# Side-chain edits in a minibinder against DjlA

The target is the molecular chaperone DjlA.

Target sequence: MLFVLLILAILAFYWYYKTWGKDDLLGSFKKGAKSFSQGFKQGYHEERIDGFKRRLNYYVIALLAKIAKSDGRVSENEANMISQILDYNAKDSKEREFLKQCFNEHKNTLNDTYEVAKELIKEVPLPQQERINIFNVLVAMALIDGEVNHAKKEVLMSIIRAFGLDANLLDKLLNSMKNQNSNMSLQKACKILGVNENITLQELKKRYRELAKKYHPDILNANHSDEAKIKEGVKKFQEVNESYEFLKQYIERKN

Starting binder: SIFQFAKILRNILVLIYPQGNFDFLKGLRKRRKDPGFPKEVYKAALKTKNPQEKEDAIQFMKALAKVAQKLGDYRFFRRLYYYIAMVRLSL

Computed backbone of the complex, before any changes:
Amino acid sequence: MLFVLLILAILAFYWYYKTWGKDDLLGSFKKGAKSFSQGFKQGYHEERIDGFKRRLNYYVIALLAKIAKSDGRVSENEANMISQILDYNAKDSKEREFLKQCFNEHKNTLNDTYEVAKELIKEVPLPQQERINIFNVLVAMALIDGEVNHAKKEVLMSIIRAFGLDANLLDKLLNSMKNQNSNMSLQKACKILGVNENITLQELKKRYRELAKKYHPDILNANHSDEAKIKEGVKKFQEVNESYEFLKQYIERKN
Amino acid sequence: SIFQFAKILRNILVLIYPQGNFDFLKGLRKRRKDPGFPKEVYKAALKTKNPQEKEDAIQFMKALAKVAQKLGDYRFFRRLYYYIAMVRLSL
Repeated sequence: MLFVLLILAILAFYWYYKTWGKDDLLGSFKKGAKSFSQGFKQGYHEERIDGFKRRLNYYVIALLAKIAKSDGRVSENEANMISQILDYNAKDSKEREFLKQCFNEHKNTLNDTYEVAKELIKEVPLPQQERINIFNVLVAMALIDGEVNHAKKEVLMSIIRAFGLDANLLDKLLNSMKNQNSNMSLQKACKILGVNENITLQELKKRYRELAKKYHPDILNANHSDEAKIKEGVKKFQEVNESYEFLKQYIERKN
Repeated sequence: SIFQFAKILRNILVLIYPQGNFDFLKGLRKRRKDPGFPKEVYKAALKTKNPQEKEDAIQFMKALAKVAQKLGDYRFFRRLYYYIAMVRLSL
């Protein structure tokens, strides 16, 4: 049910870097550690990656346990999330049971959150960008039930300090999740779509369909212009979509 | 479900967006392939009768479109917003 989402969040972050990032993270590490170990690198590299992954899994589970329990109990969504993380990150049932015991131990102790997070950075040395990426994953998982309450925020603040990251990062992350600040107004939406405020939902959908046809992927290939015109068309299409969303909600509230 | 995965991916995309060290994102344009997952989310969103699942797909594609816009991948951005439009019209 929810079992795939959280492993896929980590895999999607990895997939995102493979698809949308530069080469892979290993390429960046290899460049920084080129002089490290030469003749034994292949064998030790594979074993060290497995050891690295196991240590990372341990500390991530420990920190998730503290986040999940910070407000007094672990929700059903959080418990399901952790179970799925265990299923996909453990290589066998023995490792799964070990990580489950890790979770159960760390959920009952919140006062050592800073020390556990510091130990992660010590035992799993990572560049700052990867520490930010891990923190983003922790925040995304903390949001599984919606908002992050004060108790969870306190735990996340201890983690961000231990990671040596800018403490303002957490507030920025939480604000970006809360606030889709919209400059849209009824008058602006009507102007962009070329309609009046008394339009019916059916007429609005018809107008929106007409405008959306101009941006069909196949039509884009036929209408090639310079890059400035393409960028302007993208901005216009974004405004059309935002205006439709606003007017649809406006009409639905009226009724 | 594919929609629960899309929801988590949306959260991740929103969280990483303002932090941009965009140098690692420049390499992504050299590997710009039609990503199967956004298209699969779109197809599933057209088929489902659950309005919340359609909305979750829309929010994912919006977050991904912001990343595409920041990368200058305007063709992918327009494709994503076309998907959004078709899912909205199916509600």

All structures and binding effects here were predicted by computation, not measured in a laboratory.

## Trial 1: p.Phe5Thr/p.Ile8Phe/p.Pro18Ala

The binder was altered by p.Phe5Thr/p.Ile8Phe/p.Pro18Ala, and its predicted grip tightened. In helix 1, Phe5 and Ile8 had rested against target Leu5 and Leu6, respectively. The pose shifted, and Phe8 reached target Val4, Met81, Ala140, Met141 and Ile144, a hydrophobic patch plausibly suited to a large ring. Thr5 hydrogen-bonded to target Gln84, while Ala18 only grazed the target. All three edits entered the incumbent, the best design so far, and shared the credit.

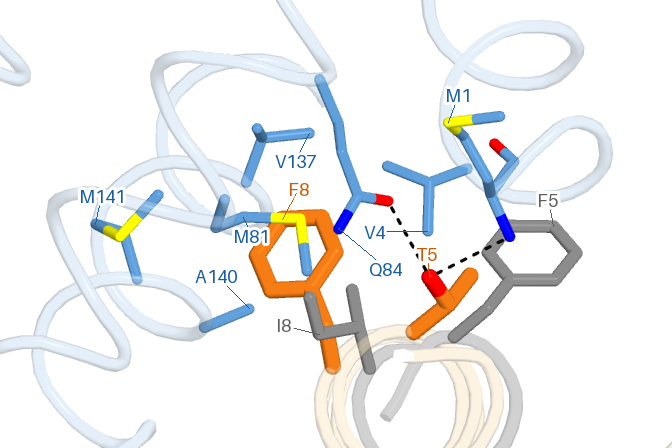
The p.Ile8Phe/p.Phe5Thr edits, with old side chains gray, new ones orange, and target residues including Met81, Gln84 and Met141 blue. Here and below, any dashes link polar atoms that lie close in one sampled model; the description keeps to bonds found in a majority of the models.

## Trial 2: p.Gln4Leu/p.Ile16Asn

With p.Gln4Leu/p.Ile16Asn introduced, predicted affinity rose. Binder position 4 traded hydrogen bonds to target Asn77 and Asn80 for packing against those residues, Met81 and Ile144. Further along helix 1, Asn16 hydrogen-bonded to target Asn136, which Ile16 had only brushed. Either edit may have matched the local polarity better, and both were kept.

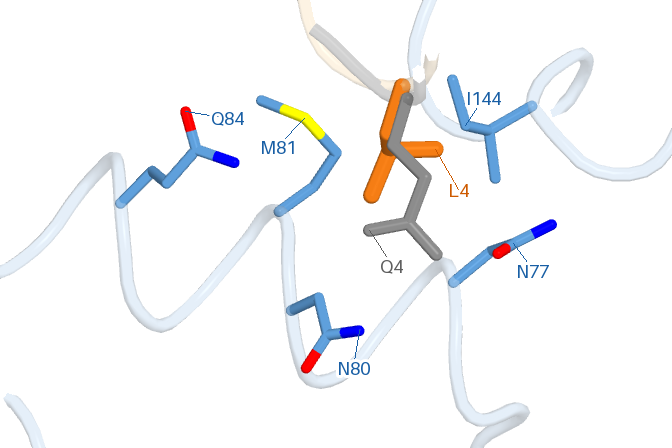
The p.Gln4Leu edit beside target Asn77, Asn80, Met81 and Ile144.

## Trial 3: p.Phe8Val/p.Phe77Tyr

Engineered into the incumbent, p.Phe8Val/p.Phe77Tyr loosened modelled binding. Binder Val8 lost the ring's contacts with target Met81, Ala140 and Met141, whereas Tyr77 in helix 5 retained target Val234 and Gln238. An underfilled patch seemed the likelier cause, and neither edit was kept.

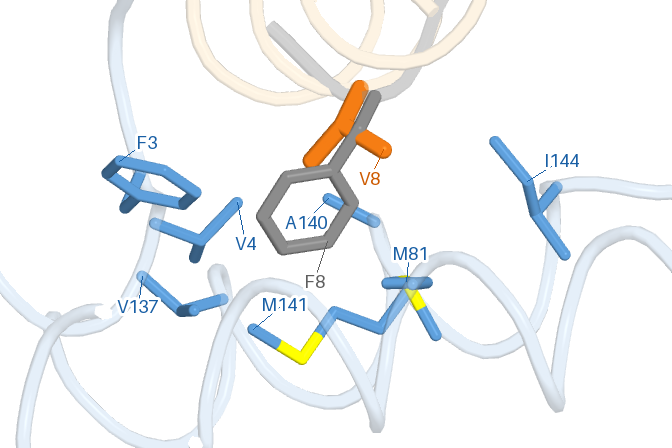
The p.Phe8Val edit near target Met81, Ala140, Met141 and Ile144.

## Trial 4: p.Lys7His/p.Gln19Met

The pair p.Lys7His/p.Gln19Met was worth a look, because it impaired predicted binding. Binder His7 preserved lysine's hydrogen bond to the backbone of target Ile144. Met19 gave up a hydrogen bond to target Asn136 but added contacts with target Leu169 and Lys172. The contacts did not settle which edit hurt, and both were dropped.

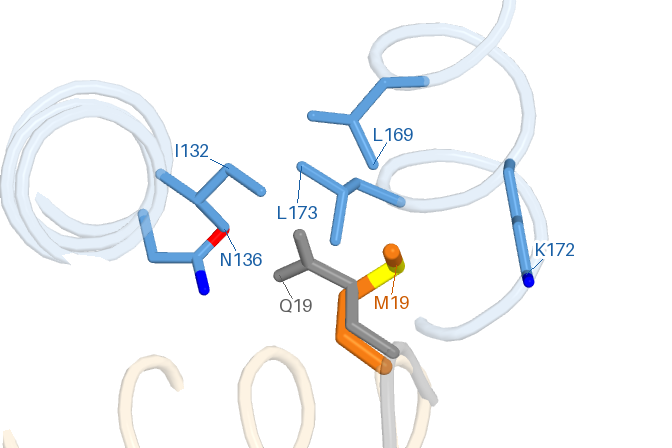
The p.Gln19Met edit with target Asn136, Leu169, Lys172 and Leu173.

## Trial 5: p.Phe24Leu/p.Gln69His

The short version for p.Phe24Leu/p.Gln69His: likely no change in modelled binding. In helix 2, position 24 left target Asn133, and in helix 4, position 69 lost its hydrogen bond to target Gln238. Neither contact appeared essential. The incumbent stayed.

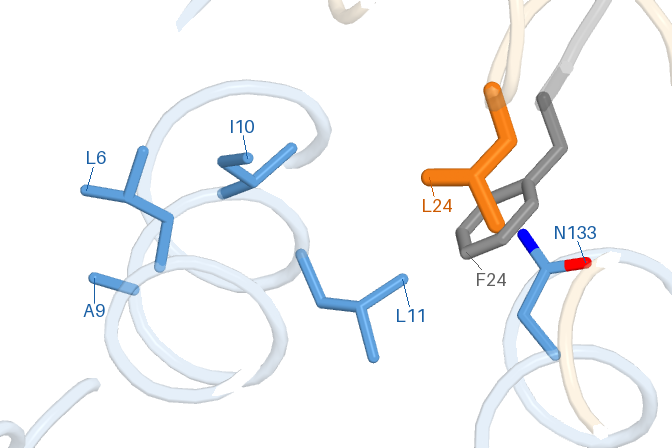
The p.Phe24Leu edit near target Ile10, Leu11 and Asn133.

## Trial 6: p.Asn11Trp/p.Gln19Tyr/p.Tyr81Asn

The binder was altered by p.Asn11Trp/p.Gln19Tyr/p.Tyr81Asn, and its computed grip loosened. Its position 11 hydrogen bond moved from the backbone of target Ala140 to that of Leu143, and binder Tyr19 lost the bond to target Asn136. Binder Asn81 still reached target Phe237 and Asn241, but Arg88, also in helix 5, lost hydrogen bonds to target Tyr208 and Asn241. Either helix could have been responsible, and the set was dropped.

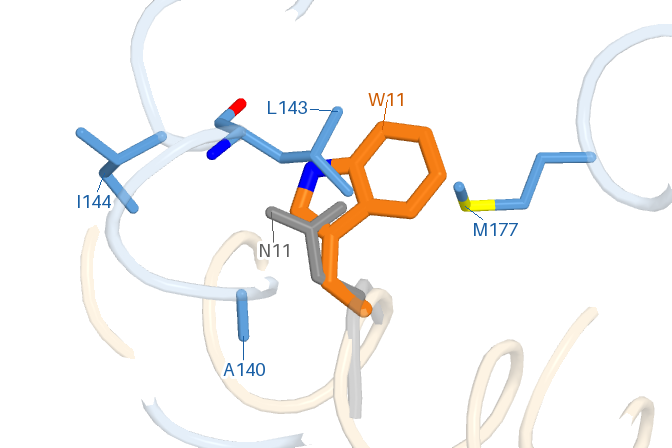
The p.Asn11Trp edit beside target Ala140, Leu143 and Met177.

## Trial 7: p.Leu15Gln/p.Phe37Trp/p.Arg88Leu

With p.Leu15Gln/p.Phe37Trp/p.Arg88Leu introduced, predicted affinity held steady. Binder Gln15 lost target Met177 but hydrogen-bonded to the backbone of target Asn136 and Ala140, perhaps offsetting the cost of burying an amide. Trp37 gained target Met1, while Leu88 stayed against target Tyr208 and Tyr244 without arginine's hydrogen bonds or salt bridge. Nothing was carried forward.

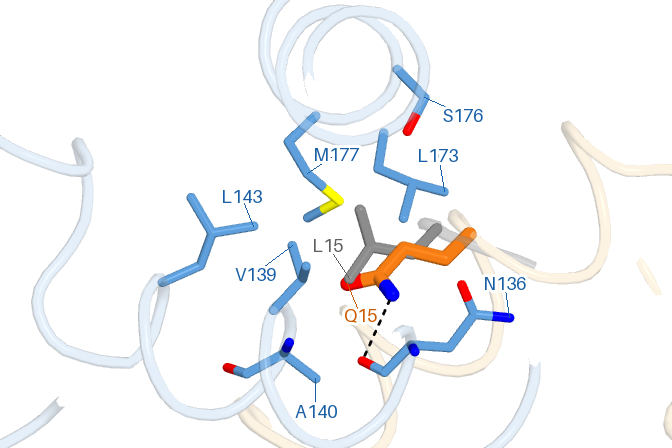
The p.Leu15Gln edit among target Asn136, Val139, Ala140 and Leu173.

## Trial 8: p.Arg88Asn

Engineered into the incumbent, p.Arg88Asn tightened predicted binding. This helix 5 residue exchanged its salt bridge with target Glu245 for a hydrogen bond and lost its bonds to target Asn241. It still hydrogen-bonded to target Tyr208 and lay against that ring and Tyr244. A short amide may have given up less flexibility on binding than arginine, while offering hydrogen bonds that leucine could not. This became the incumbent.

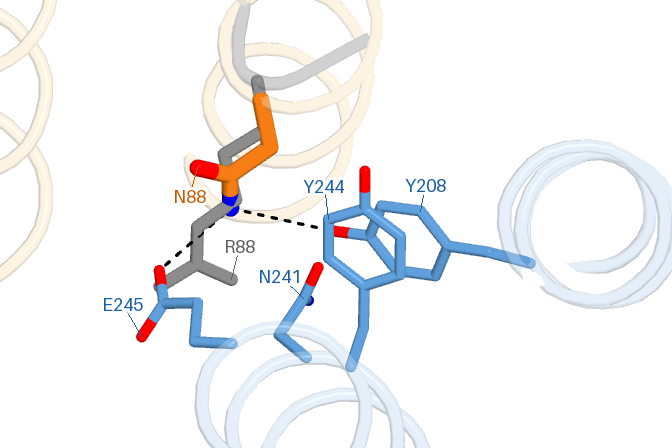
The p.Arg88Asn edit with target Tyr208, Asn241, Tyr244 and Glu245.

## Trial 9: p.Ser1Asp/p.Gln19Val/p.Asn21His

The short version for p.Ser1Asp/p.Gln19Val/p.Asn21His: no expected change in binding. Binder position 1 remained peripheral, and Val19 exchanged target Asn136, Leu169 and Leu173 for Ile132. In the following loop, His21 kept the hydrogen bond to target Asn133 and added contact with Gln129, possibly compensating. The incumbent stood.

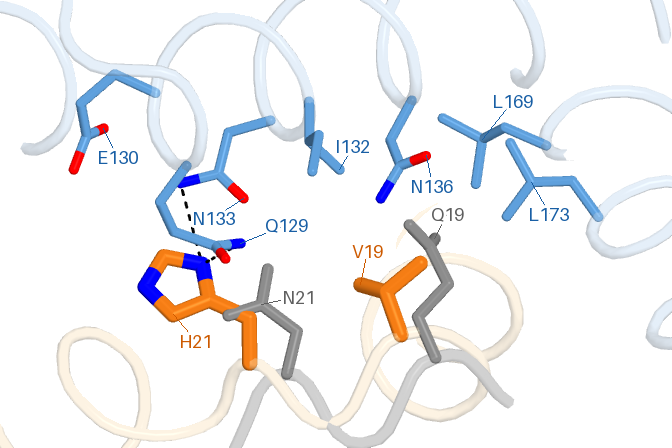
The p.Gln19Val/p.Asn21His edits near target Gln129, Ile132, Asn133 and Asn136.

## Trial 10: p.Arg79Met

The binder was altered by p.Arg79Met, and its predicted grip stayed about the same. Arg79 in helix 5 had leaned on target Pro217, which methionine only skimmed, suggesting that this contact contributed little. The edit was not kept.

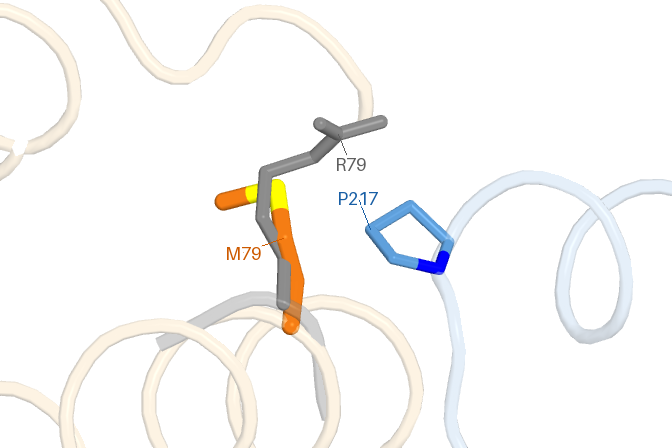
The p.Arg79Met edit beside target Pro217.

## Trial 11: p.Gln19Arg/p.Asn21Ile/p.Arg31Met

With p.Gln19Arg/p.Asn21Ile/p.Arg31Met introduced, computed affinity fell sharply. Binder positions 19 and 21 lost their hydrogen bonds to target Asn136 and Asn133, binder Met31 met target Ile10, and the pose shifted. Losing both bonds while putting a charge beside target Leu173 may have been too costly. All three were dropped.

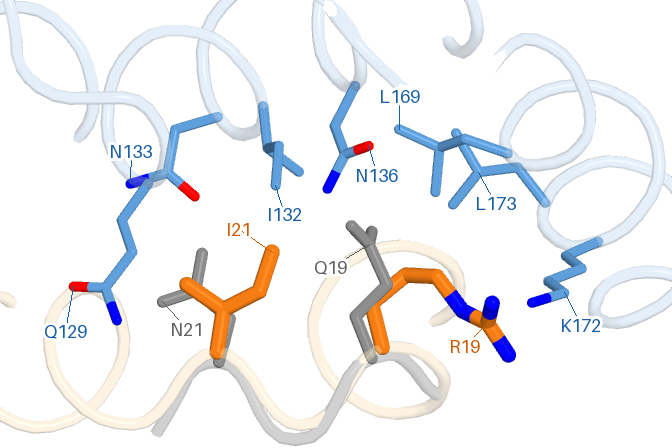
The p.Gln19Arg/p.Asn21Ile edits with target Asn133, Asn136 and Leu173.

## Trial 12: p.Leu15Lys/p.Phe37Tyr

Engineered into the incumbent, p.Leu15Lys/p.Phe37Tyr greatly loosened modelled binding. Binder position 37 had no stable contact before or after. Lys15, however, put a charge among target Val139, Leu173 and Met177 without the backbone hydrogen bonds glutamine had found, a probable penalty. Binder Thr5 and Asn11 also lost hydrogen bonds. The incumbent stayed.

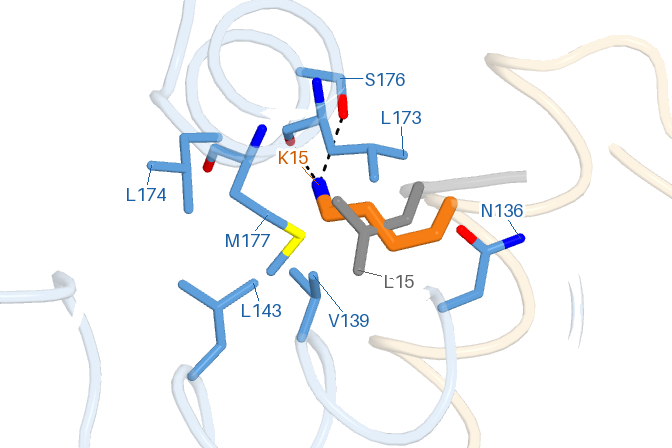
The p.Leu15Lys edit among target Val139, Leu173 and Met177.

## Trial 13: p.Phe8Val/p.Arg75Tyr

The pair p.Phe8Val/p.Arg75Tyr deserved a look, because it impaired predicted binding. In a shifted pose, binder Val8 retained only target Ile144, although binder Tyr75 gained a hydrogen bond to target His224. This echoed the earlier valine result and again pointed to the missing ring, without isolating it. Both edits were dropped.

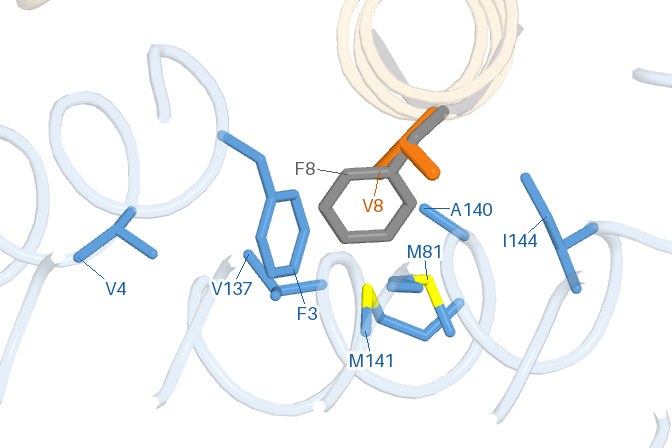
The p.Phe8Val edit beside target Met81, Met141 and Ile144.

## Trial 14: p.Leu4Tyr/p.Leu28Ile/p.Lys62Arg

The short version for p.Leu4Tyr/p.Leu28Ile/p.Lys62Arg: worse expected binding. Binder Tyr4 kept target Asn77 but lost Asn80, Met81 and Ile144, suggesting that the ring fitted less well than leucine. Binder Ile28 gained target Phe3, and Arg62 in helix 4 preserved the salt bridge to target Glu245. None was kept.

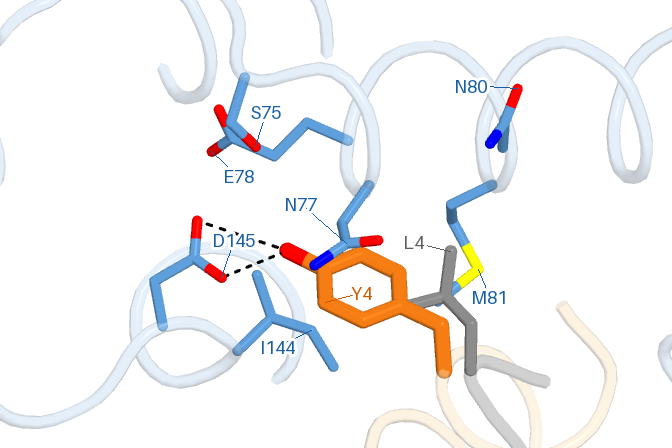
The p.Leu4Tyr edit near target Asn77, Asn80, Met81 and Ile144.

## Trial 15: p.Gln19Leu

The binder was altered by p.Gln19Leu, and its modelled grip was essentially unchanged. Leucine lost the hydrogen bond to target Asn136, kept target Leu169 and Leu173, and added Lys172. That bond therefore looked replaceable, and its loss alone was unlikely to explain the earlier setbacks involving binder position 19. The incumbent kept glutamine.

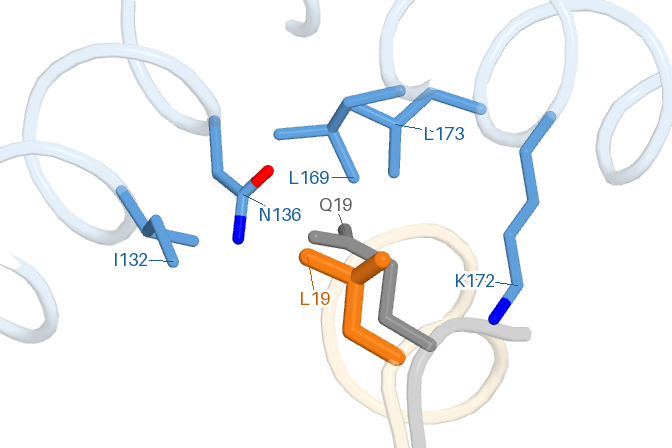
The p.Gln19Leu edit with target Asn136, Leu169, Lys172 and Leu173.

## Trial 16: p.Arg32Leu/p.Met61Phe

With p.Arg32Leu/p.Met61Phe introduced, predicted affinity held steady. Leu32, in a binder loop, made a new contact with target Phe3, while position 61 in helix 4 still had no lasting partner. Extra packing near the start of the target chain apparently added little, and neither edit was kept.

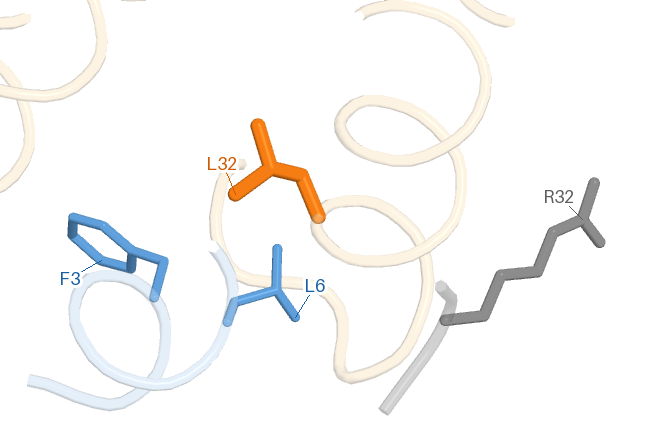
The p.Arg32Leu edit near target Phe3 and Leu6, with the old binder laid onto the new pose.

## Trial 17: p.Phe24Asp/p.Phe77Leu/p.Leu89Phe

Engineered into the incumbent, p.Phe24Asp/p.Phe77Leu/p.Leu89Phe greatly loosened predicted binding. Binder Asp24 hydrogen-bonded to target Asn133 but sat near target Glu130, another negative charge. In helix 5, Leu77 lost target Gln238, and Phe89 traded target Lys205 for Ala212. Repulsion and altered packing may both have contributed, and the set was dropped.

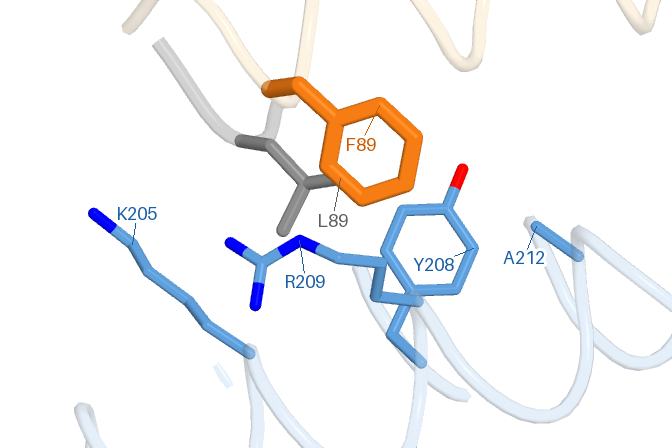
The p.Leu89Phe edit beside target Lys205, Tyr208, Arg209 and Ala212.

## The best design and what DjlA wants

The trial 8 design, carrying p.Gln4Leu/p.Phe5Thr/p.Ile8Phe/p.Ile16Asn/p.Pro18Ala/p.Arg88Asn, was best overall. It ranked far above the start, with a confidently predicted interface.

Final binder: SIFLTAKFLRNILVLNYAQGNFDFLKGLRKRRKDPGFPKEVYKAALKTKNPQEKEDAIQFMKALAKVAQKLGDYRFFRRLYYYIAMVNLSL

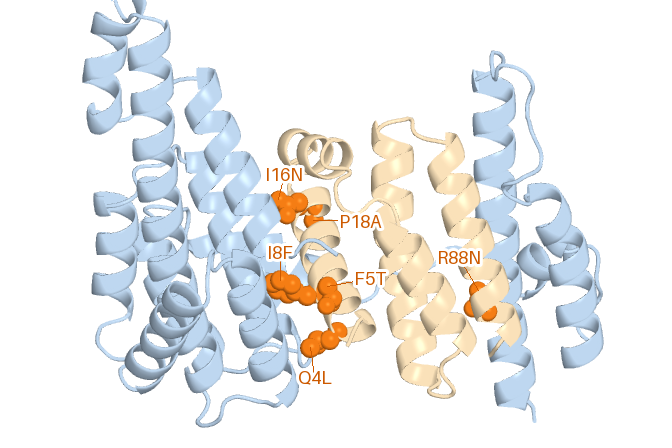
The final complex, with the target pale blue, the binder pale orange, and side chains that differ from the start as orange spheres.

On binder helix 1, the predictions favored leucine at 4 and phenylalanine at 8 against target Met81 and Ile144, and an uncharged residue such as leucine at 15 against target Val139 and Leu173. Around them, binder Thr5, Asn11, Asn16 and loop residue Asn21 supplied hydrogen bonds.

On helix 5, the favored design laid aromatic residues 74, 77, 81 and 82 along target Pro217, Val234 and Phe237, with leucine at 89 against target Tyr208. Asparagine at 88, bonded to target Tyr208 and Glu245, gave the only gain traced to a single edit.

The predictions disfavored designs with valine at binder position 8, tyrosine at 4, a positive charge at 15 or 19, or a negative charge at 24. Each came with other edits, so these warnings remain inferences.